Side-chain recognition between a nanobody and a TBC1 domain-containing protein

The target was a TBC1 domain-containing protein from Sauria, represented by a sequence that may cover only one of its domains.

Target sequence: MSDDDRKEVVNIQTWINKPDIKHHFPCSEVKESGHMFPSHLLVTTTHMYCLREIVSRKGFAYIQSRQALNAVVKITSKKKHPELITFKYGNSTASGIEILAIERYLIPNAGDATKAIKLQIMKVLDALES

Its binding site combined the face of a helix, where lysines flanked hydrophobic side chains, with neighbouring strands and loops. The binder was a nanobody (VHH) of 123 residues.

Starting binder sequence: EVQLVESGGGLVQPGRSLTLSCAASGFTFDNDVLGWYRQAPGKQRELVAAIADGITDYADSVKGRFTISRDNAKNSIYLQMNSLRPEDTALYYCAKLAFDIDEDSGGGIKIYWGQGTQVTVSS

The predicted pose of the binder on its target:
Amino acid sequence: MSDDDRKEVVNIQTWINKPDIKHHFPCSEVKESGHMFPSHLLVTTTHMYCLREIVSRKGFAYIQSRQALNAVVKITSKKKHPELITFKYGNSTASGIEILAIERYLIPNAGDATKAIKLQIMKVLDALES
Amino acid sequence: EVQLVESGGGLVQPGRSLTLSCAASGFTFDNDVLGWYRQAPGKQRELVAAIADGITDYADSVKGRFTISRDNAKNSIYLQMNSLRPEDTALYYCAKLAFDIDEDSGGGIKIYWGQGTQVTVSS
């Protein structure tokens, strides 16, 4: 499956100040190659967004990813790199976990960020378990 | 094996206070989220309060009246319920949202539930 070949460009401050944004974590998006891109991880009541900064256009970002919080199936890190957080998205079924996307972020104060994100996930998953 | 055991429910008059306790076993407190849910008759289960280490969150209907807290030495969480109202009547469940933090693990996100403790607020 391919993503849309075009990424939407947005003003970072406008997005951060939206009333439905619950959390904002400045971070770096980390690719499998090891390349890092200054980014902003934004959490709403239902979704998580990665806004990747556009180096040549200060104050603006691509909407690099948009993921439903109820699609998060794993949040992991390695003990040697606790600030590097891996989010895996997909489906959790009786037969197992199907991974559809993987995103990695280097987040200052990653412990606080993951706690906040996990709390928001708990609020969303409540409706699915009842 | 994760086990969650609630206690402290009962029948109380409106305006009174009650403290719920949840004793946890089979895990150490870590980056997982613990919380209190409630389910009134004929309604969906709803999250009341959640705690991840020192970070807390509350349903709007209980803000300012309920306080969740955590005691790592006793491996327990608590829900202090003040200014109780008849609409707080429900079966209260302790819950743990477990996260897999090891990249090599095959596990995923899962909610574990206690058996529940009844809170009834009535004149």
């Amino acid at each position: 499956m391919s993503d849309d070949d075009r990424k939407e460009v947005v003003n970072i401050q406008t997005w951060i100040n939206k009333p439905d944004i619950k959390h904002h974590f400045p971070c770096s998006e980390v690719k499998e190659s090891g390349h890092m891109f200054p980014s902003h991880l934004l959490v709403t009541t239902t979704h998580m967004y990665c806004l990747r900064e556009i180096v040549s256009r200060k104050g603006f970002a691509y909407i690099q990813s948009r993921q439903a919080l109820n699609a998060v199936v794993k949040i992991t890190s390695k003990k040697k790199h606790p600030e590097l957080i891996t989010f895996k998205y997909g489906n959790s079924t009786a037969s197992g976990i199907e991974i559809l996307a993987i995103e990695r972020y280097l987040i200052p104060n990653a412990g606080d960020a993951t706690k906040a994100i996990k709390l928001q996930i708990m609020k969303v998953l409540d409706a699915l378990e009842s | 094996e994760v086990q969650l055991v609630e206690s402290g429910g009962g029948l109380v008059q409106p305006g009174r206070s009650l403290t719920l306790s949840c004793a946890a076993s089979g895990f150490t407190f870590d980056n997982d989220v613990l919380g209190w849910y409630r389910q009134a008759p004929g309604k969906q289960r709803e999250l009341v309060a959640a705690i991840a280490d020192g970070i807390t969150d509350y349903a709007d209907s209980v803000k300012g009246r309920f306080t969740i807290s955590r005691d790592n030495a006793k491996n327990s969480i608590y829900l202090q319920m003040n200014s109780l109202r008849p609409e707080d009547t429900a079966l209260y469940y302790c819950a743990k949202l477990a996260f897999d933090i090891d990249e090599d693990s095959g596990g995923g996100i899962k909610i574990y539930w206690g058996q529940g403790t009844q809170v009834t607020v009535s004149s």

Residues are numbered sequentially along each chain, without an antibody numbering scheme. In the starting design, CDR1, CDR2, two framework residues and part of CDR3 met the target helix between K115 and L125, while CDR3 also reached the target segment from V72 to K78. All structures and outcomes described here were computed, and none was measured. Each variant was built from and compared with the parent, meaning the best design up to that point.

1. The edit I111V shortened a CDR3 isoleucine that only grazed target L125. The variant was predicted to preserve affinity, and the parent was retained. Valine made similarly faint contact with target L125 and E129, which suggested that the deleted methyl group had contributed little at this edge of the site.

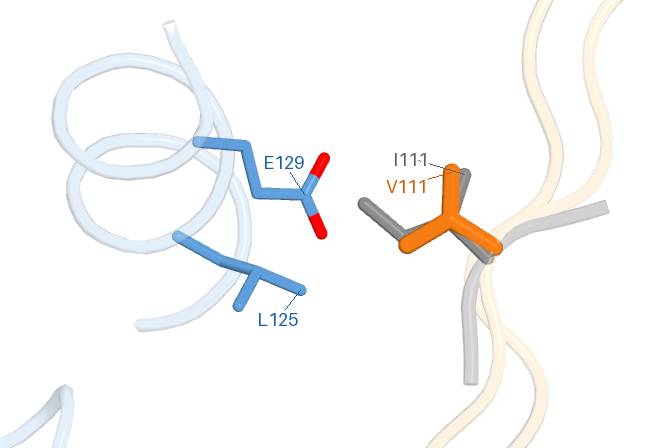
The I111V edit beside target L125 and E129, with the old side chain in gray, the new one in orange and target residues in blue. Throughout, dashed lines are the polar contacts of just the one model drawn; the discussion ignores those that don't recur across predictions.

2. D102Y put an aromatic ring in place of a CDR3 aspartate that brushed target T76. With this edit, the binder was expected to hold the target much as before, so the parent stood. Tyrosine lay against target K79. A ring can rest along the hydrocarbon stem of a lysine, but this peripheral contact apparently brought no net benefit.

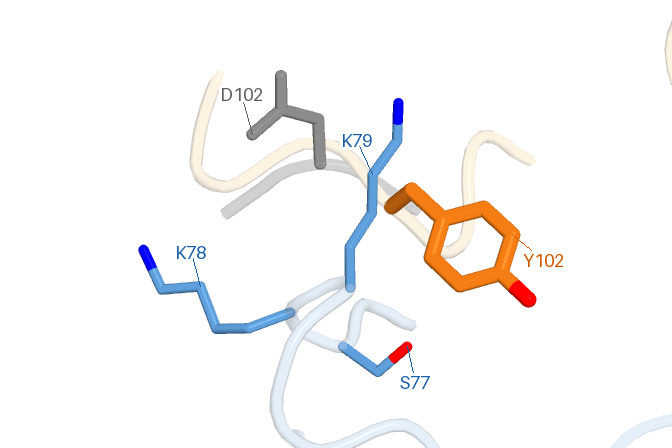
The D102Y edit with target S77, K78 and K79.

3. D57I removed the charge from a CDR2 position whose aspartate lay against target K123 and formed a salt bridge with it. Against the parent, the variant lost on predicted affinity and was set aside. Its complex could not be modelled reliably, leaving the contacts of the isoleucine unknown. Loss of the salt bridge was a plausible cause, since a hydrocarbon side chain offers nothing to balance a lysine's charge.

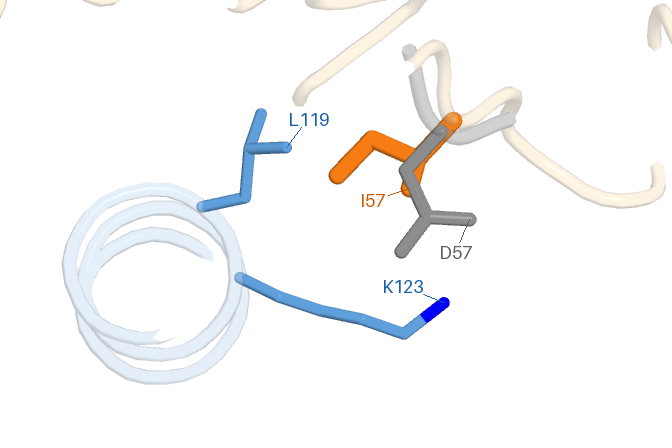
The D57I edit with target L119 and K123.

4. A52L enlarged a CDR2 alanine that rested against K115 and L119 of the target helix. Carrying this edit, the nanobody was predicted to be a far stronger binder, and it became the new parent. Leucine kept both contacts and also reached target K118. Its branched side chain probably filled space that alanine had left open, covering the target leucine and the nonpolar stems of the two lysines.

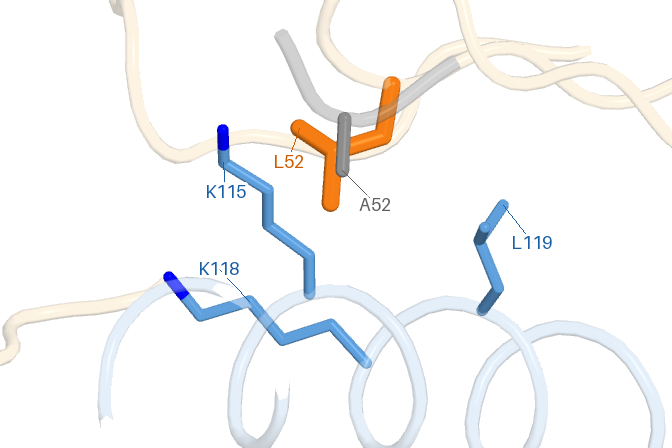
The A52L edit with target K115, K118 and L119.

5. I101D introduced a negative charge in CDR3, where isoleucine had made only glancing contact with target I75 and T76. The computed verdict for binding was improvement, and the edit was carried forward with A52L. Aspartate touched the same residues just as lightly, so direct contacts did not explain the gain. An acidic group may have suited the lysine-rich surroundings better than a poorly buried hydrophobic one.

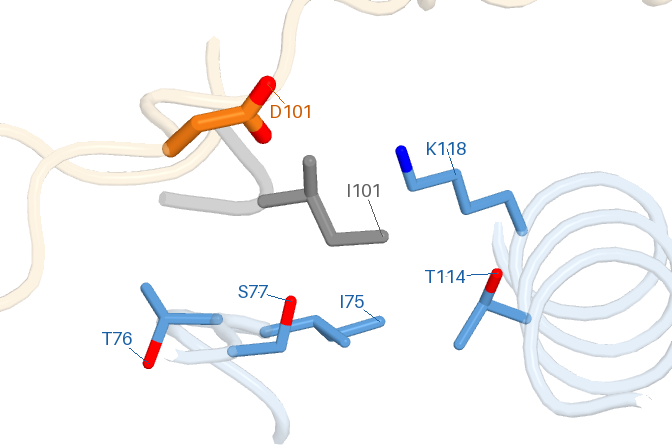
The I101D edit with target I75, T76, S77, T114 and K118.

6. I111V was tried on the updated parent, in which the isoleucine had no persistent contact with the target. Binding was modelled as on par with that of the parent, and the edit was not kept. Valine now met target L125, as did binder Y37 and W113, while contacts from binder V33 to target L119 and from binder Y37 to target D126 disappeared. The gains and losses seemed to offset one another.

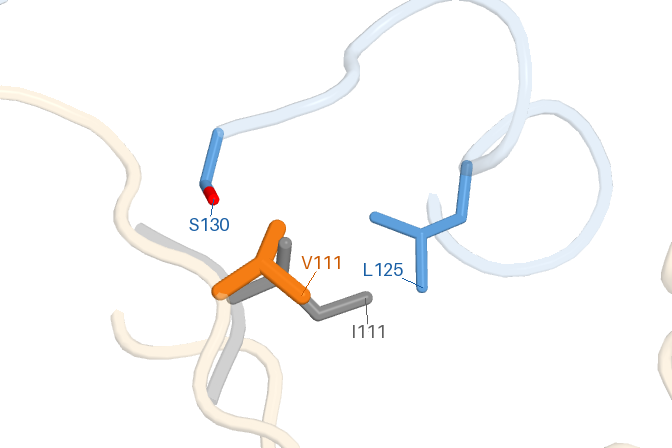
The I111V edit with target L125 and S130.

7. A50F placed a large ring at a CDR2 position where alanine just reached target L119 and M122. This variant was classed as sharply lowering predicted affinity and was discarded. Phenylalanine pressed against target L119 and K123, but binder Y37, L47 and D57 lost their packing with target D126, M122 and K123, respectively. The ring was probably too bulky for the space and wedged its neighbours away from the helix.

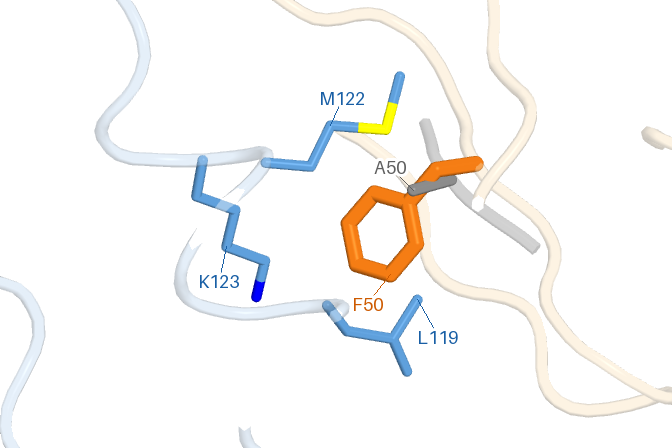
The A50F edit with target L119, M122 and K123.

8. F29S+A95L+G106L changed one CDR1 residue and two in CDR3. Binder F29 had no lasting target contact, A95 skimmed target M122, and G106 lightly touched target G96 and I97. With these edits, the binder was predicted to hold the target more tightly, and all three passed into the parent. S29 remained outside the interface, whereas L95 settled against target M122 and L125. L106 lay against target I97 and shared a backbone-to-backbone hydrogen bond with it. Nearby, binder Y37 shifted its packing from target M122 to L125 and gained a hydrogen bond to the backbone of target K123. Target M122 also gained binder A50 as a neighbour and lost L47, and binder V33 parted from target L119. Better hydrophobic coverage by the leucines was a reasonable explanation, but no single edit could be credited.

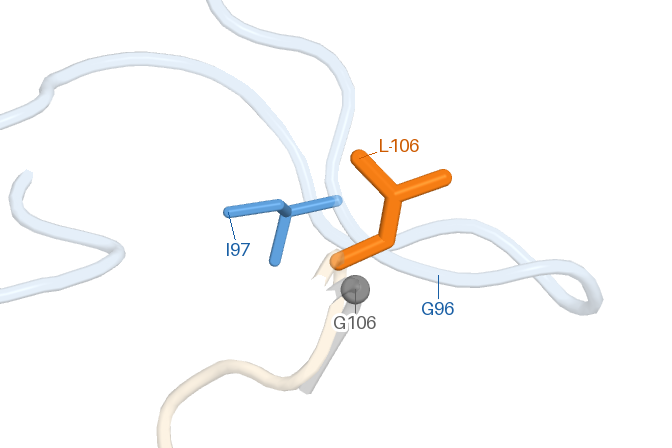
The G106L edit with target G96 and I97.

9. V33D exchanged a CDR1 valine, seated against target K118 and M122, for a charged residue of similar size. Against the parent, the variant lost heavily on predicted affinity and was dropped. Aspartate scarcely reached either residue. Binder I55 and L95 lost their packing with target L119 and M122, respectively, and binder Y37 lost its hydrogen bond to the target K123 backbone. New contacts from binder L47, D57 and D100 did not compensate. Despite the nearby lysine, stripping water from a carboxylate beside methionine was probably too costly.

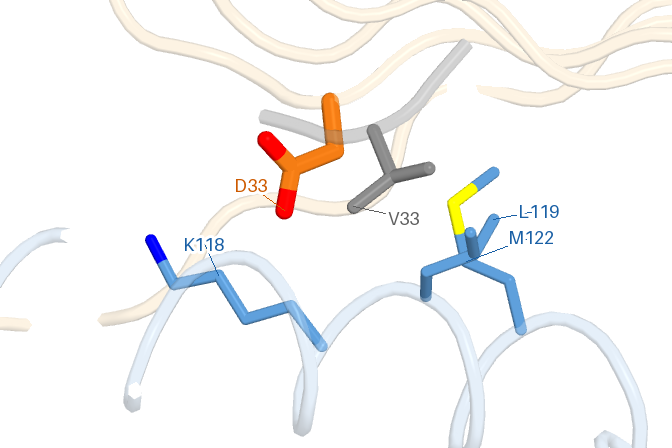
The V33D edit with target K118, L119 and M122.

10. I111V was applied to a parent whose isoleucine now sat against target L125. Carrying the edit, the binder was predicted to be essentially no different, and isoleucine stayed. Valine maintained the contact with target L125, so either branched hydrophobic residue appeared sufficient.

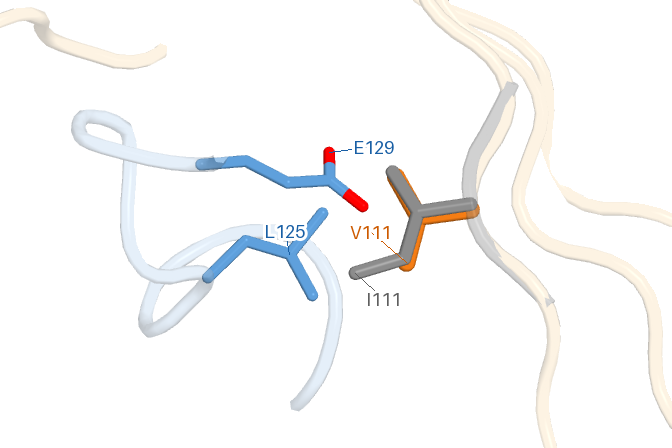
The I111V edit with target L125 and E129.

11. Y58F removed the hydroxyl from a CDR2 tyrosine that did not consistently touch the target. The computed verdict for binding was no appreciable change, and the parent was kept. Phenylalanine likewise stayed out of the interface, so the hydroxyl presumably had no binding role to lose.

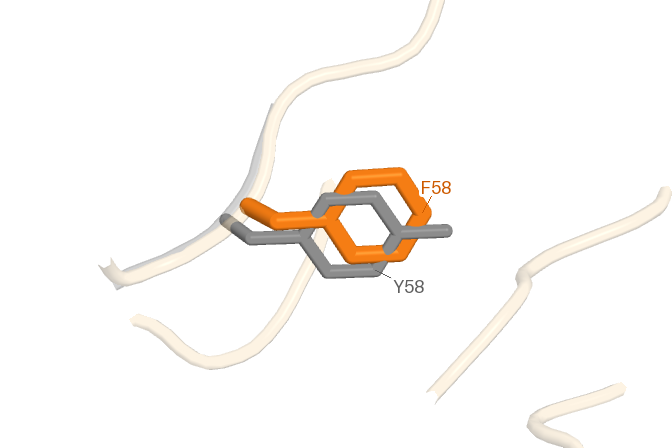
The Y58F edit, with no target residue near enough to be drawn.

12. G107E added an acidic side chain to a CDR3 glycine whose backbone was hydrogen-bonded to target K74. Predicted binding was on par with that of the parent, which remained in place. Glutamate preserved the backbone bond but formed no salt bridge with the lysine. The position seemed to act through its main chain, which both residues could supply.

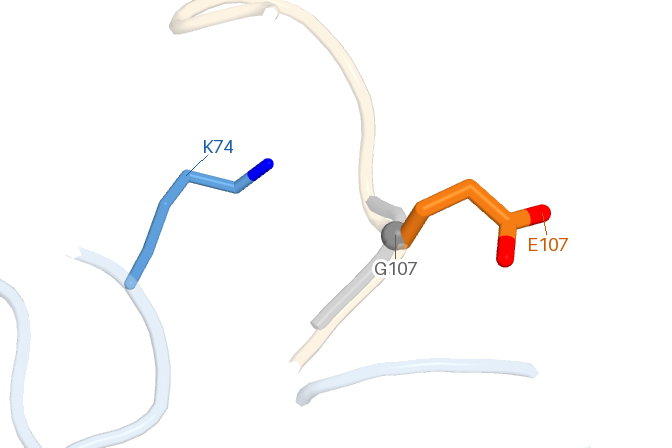
The G107E edit with target K74.

13. L106Q made a polar substitution for the CDR3 leucine that engaged target I97 through both packing and a bond between the backbones. The variant was rated as preserving predicted affinity, and leucine was retained. Glutamine gave up the packing but kept the hydrogen bond. This implied that the leucine's hydrophobic contact was dispensable, and that any benefit from this position more likely came from the backbone pairing.

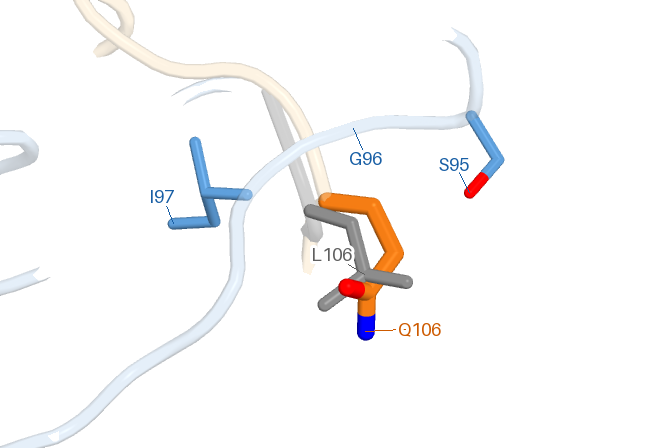
The L106Q edit with target S95, G96 and I97.

14. D53E+D57Q+L97Y altered three residues facing the helix. In CDR2, D53 and D57 had formed salt bridges with target K115 and K123, respectively, while L97 of CDR3 had nestled among target I121, M122 and L125. With these edits, the binder was expected to hold the target far less tightly, and none was adopted. E53 kept its salt bridge. Q57 touched target L119 but offered K123 only a hydrogen bond, and Y97 met target M122 and L125 without I121. Binder Y37 also lost its hydrogen bonds to the backbone of target M122 and K123, along with its packing against L125. The missing charge pair and a poorly fitting ring could both have contributed, though their effects were not separated.

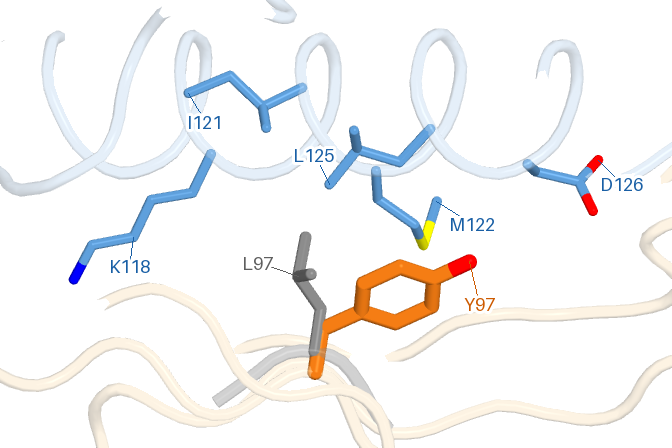
The L97Y edit with target K118, I121, M122, L125 and D126.

15. I109P replaced a CDR3 isoleucine that contacted target V72 and V73 and was hydrogen-bonded to V73, backbone to backbone. Against the parent, the variant tied on predicted affinity and was not taken forward. Proline, which has no amide hydrogen, kept only the packing with target V73. Binder F99 gained contacts with target V72 and V73, and binder D100 gained a backbone hydrogen bond to target K74, while binder Y37 and A50 lost some packing along the helix. Adjustment elsewhere in CDR3 may have made up for the losses.

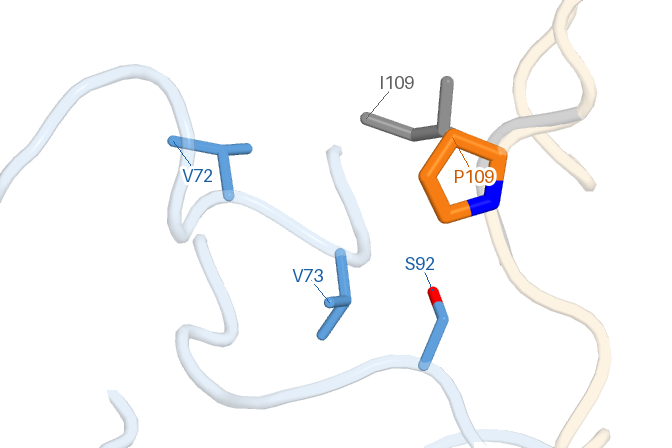
The I109P edit with target V72, V73 and S92.

16. D102E lengthened a CDR3 aspartate whose backbone, in this parent, was hydrogen-bonded to target K74. Binding was computed to be level with that of the parent, and aspartate was kept. Glutamate made the same bond and bore the same charge, which probably left the extra methylene group with little to influence.

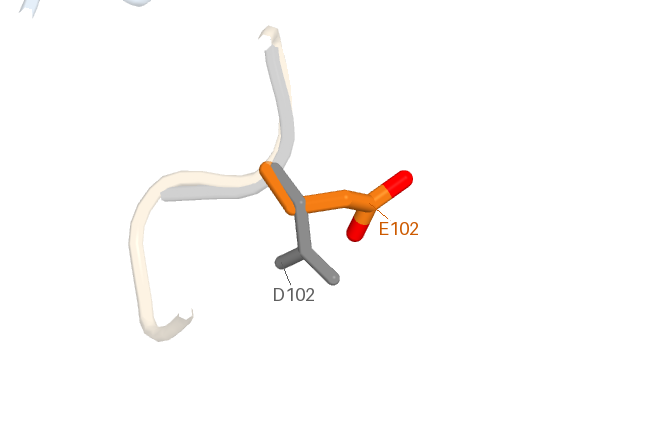
The D102E edit, with no target residue close enough to be shown.

The best design overall was variant 8, which differed from the start by F29S+A52L+A95L+I101D+G106L. It was predicted to bind far better than the starting design, and its interface was modelled with confidence.

Final binder sequence: EVQLVESGGGLVQPGRSLTLSCAASGFTSDNDVLGWYRQAPGKQRELVAAILDGITDYADSVKGRFTISRDNAKNSIYLQMNSLRPEDTALYYCLKLAFDDDEDSLGGIKIYWGQGTQVTVSS

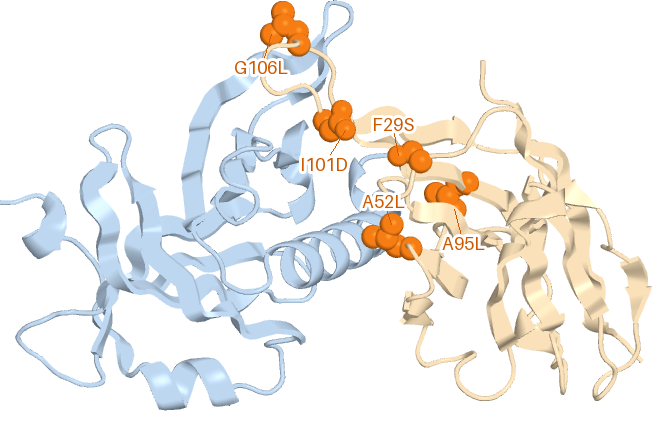
The whole final complex, with the target in pale blue, the binder in pale orange and the side chains that differ from the start as orange spheres.

Taken together, the predictions favored a binder that covered the target helix with closely fitted aliphatic side chains. Leucine at binder position 52, against target K115, K118 and L119, gave the clearest single gain, and valine at position 33 was strongly preferred to aspartate. Binder L95 and L97 covered target M122 and L125, although both positions were varied only in combinations. Binder I55 added packing and Y37 bonded to the helix backbone, but neither was varied. Around this core, the best design paired acidic residues at binder positions 53 and 57 with target K115 and K123, and both variants lacking the charge at 57 fared worse. Aspartate was also favored over isoleucine at binder position 101.

Along the target strands, CDR3 made many of its contacts with V73, K74 and I97 through its backbone, and the substitutions tried singly at binder positions 102, 106, 107 and 109 were tolerated without gain, as were conservative ones at 58 and 111. The changes to avoid, according to the predictions, lay opposite the helix: a bulky ring at binder position 50, a carboxylate at 33, and removal of the acid at 57.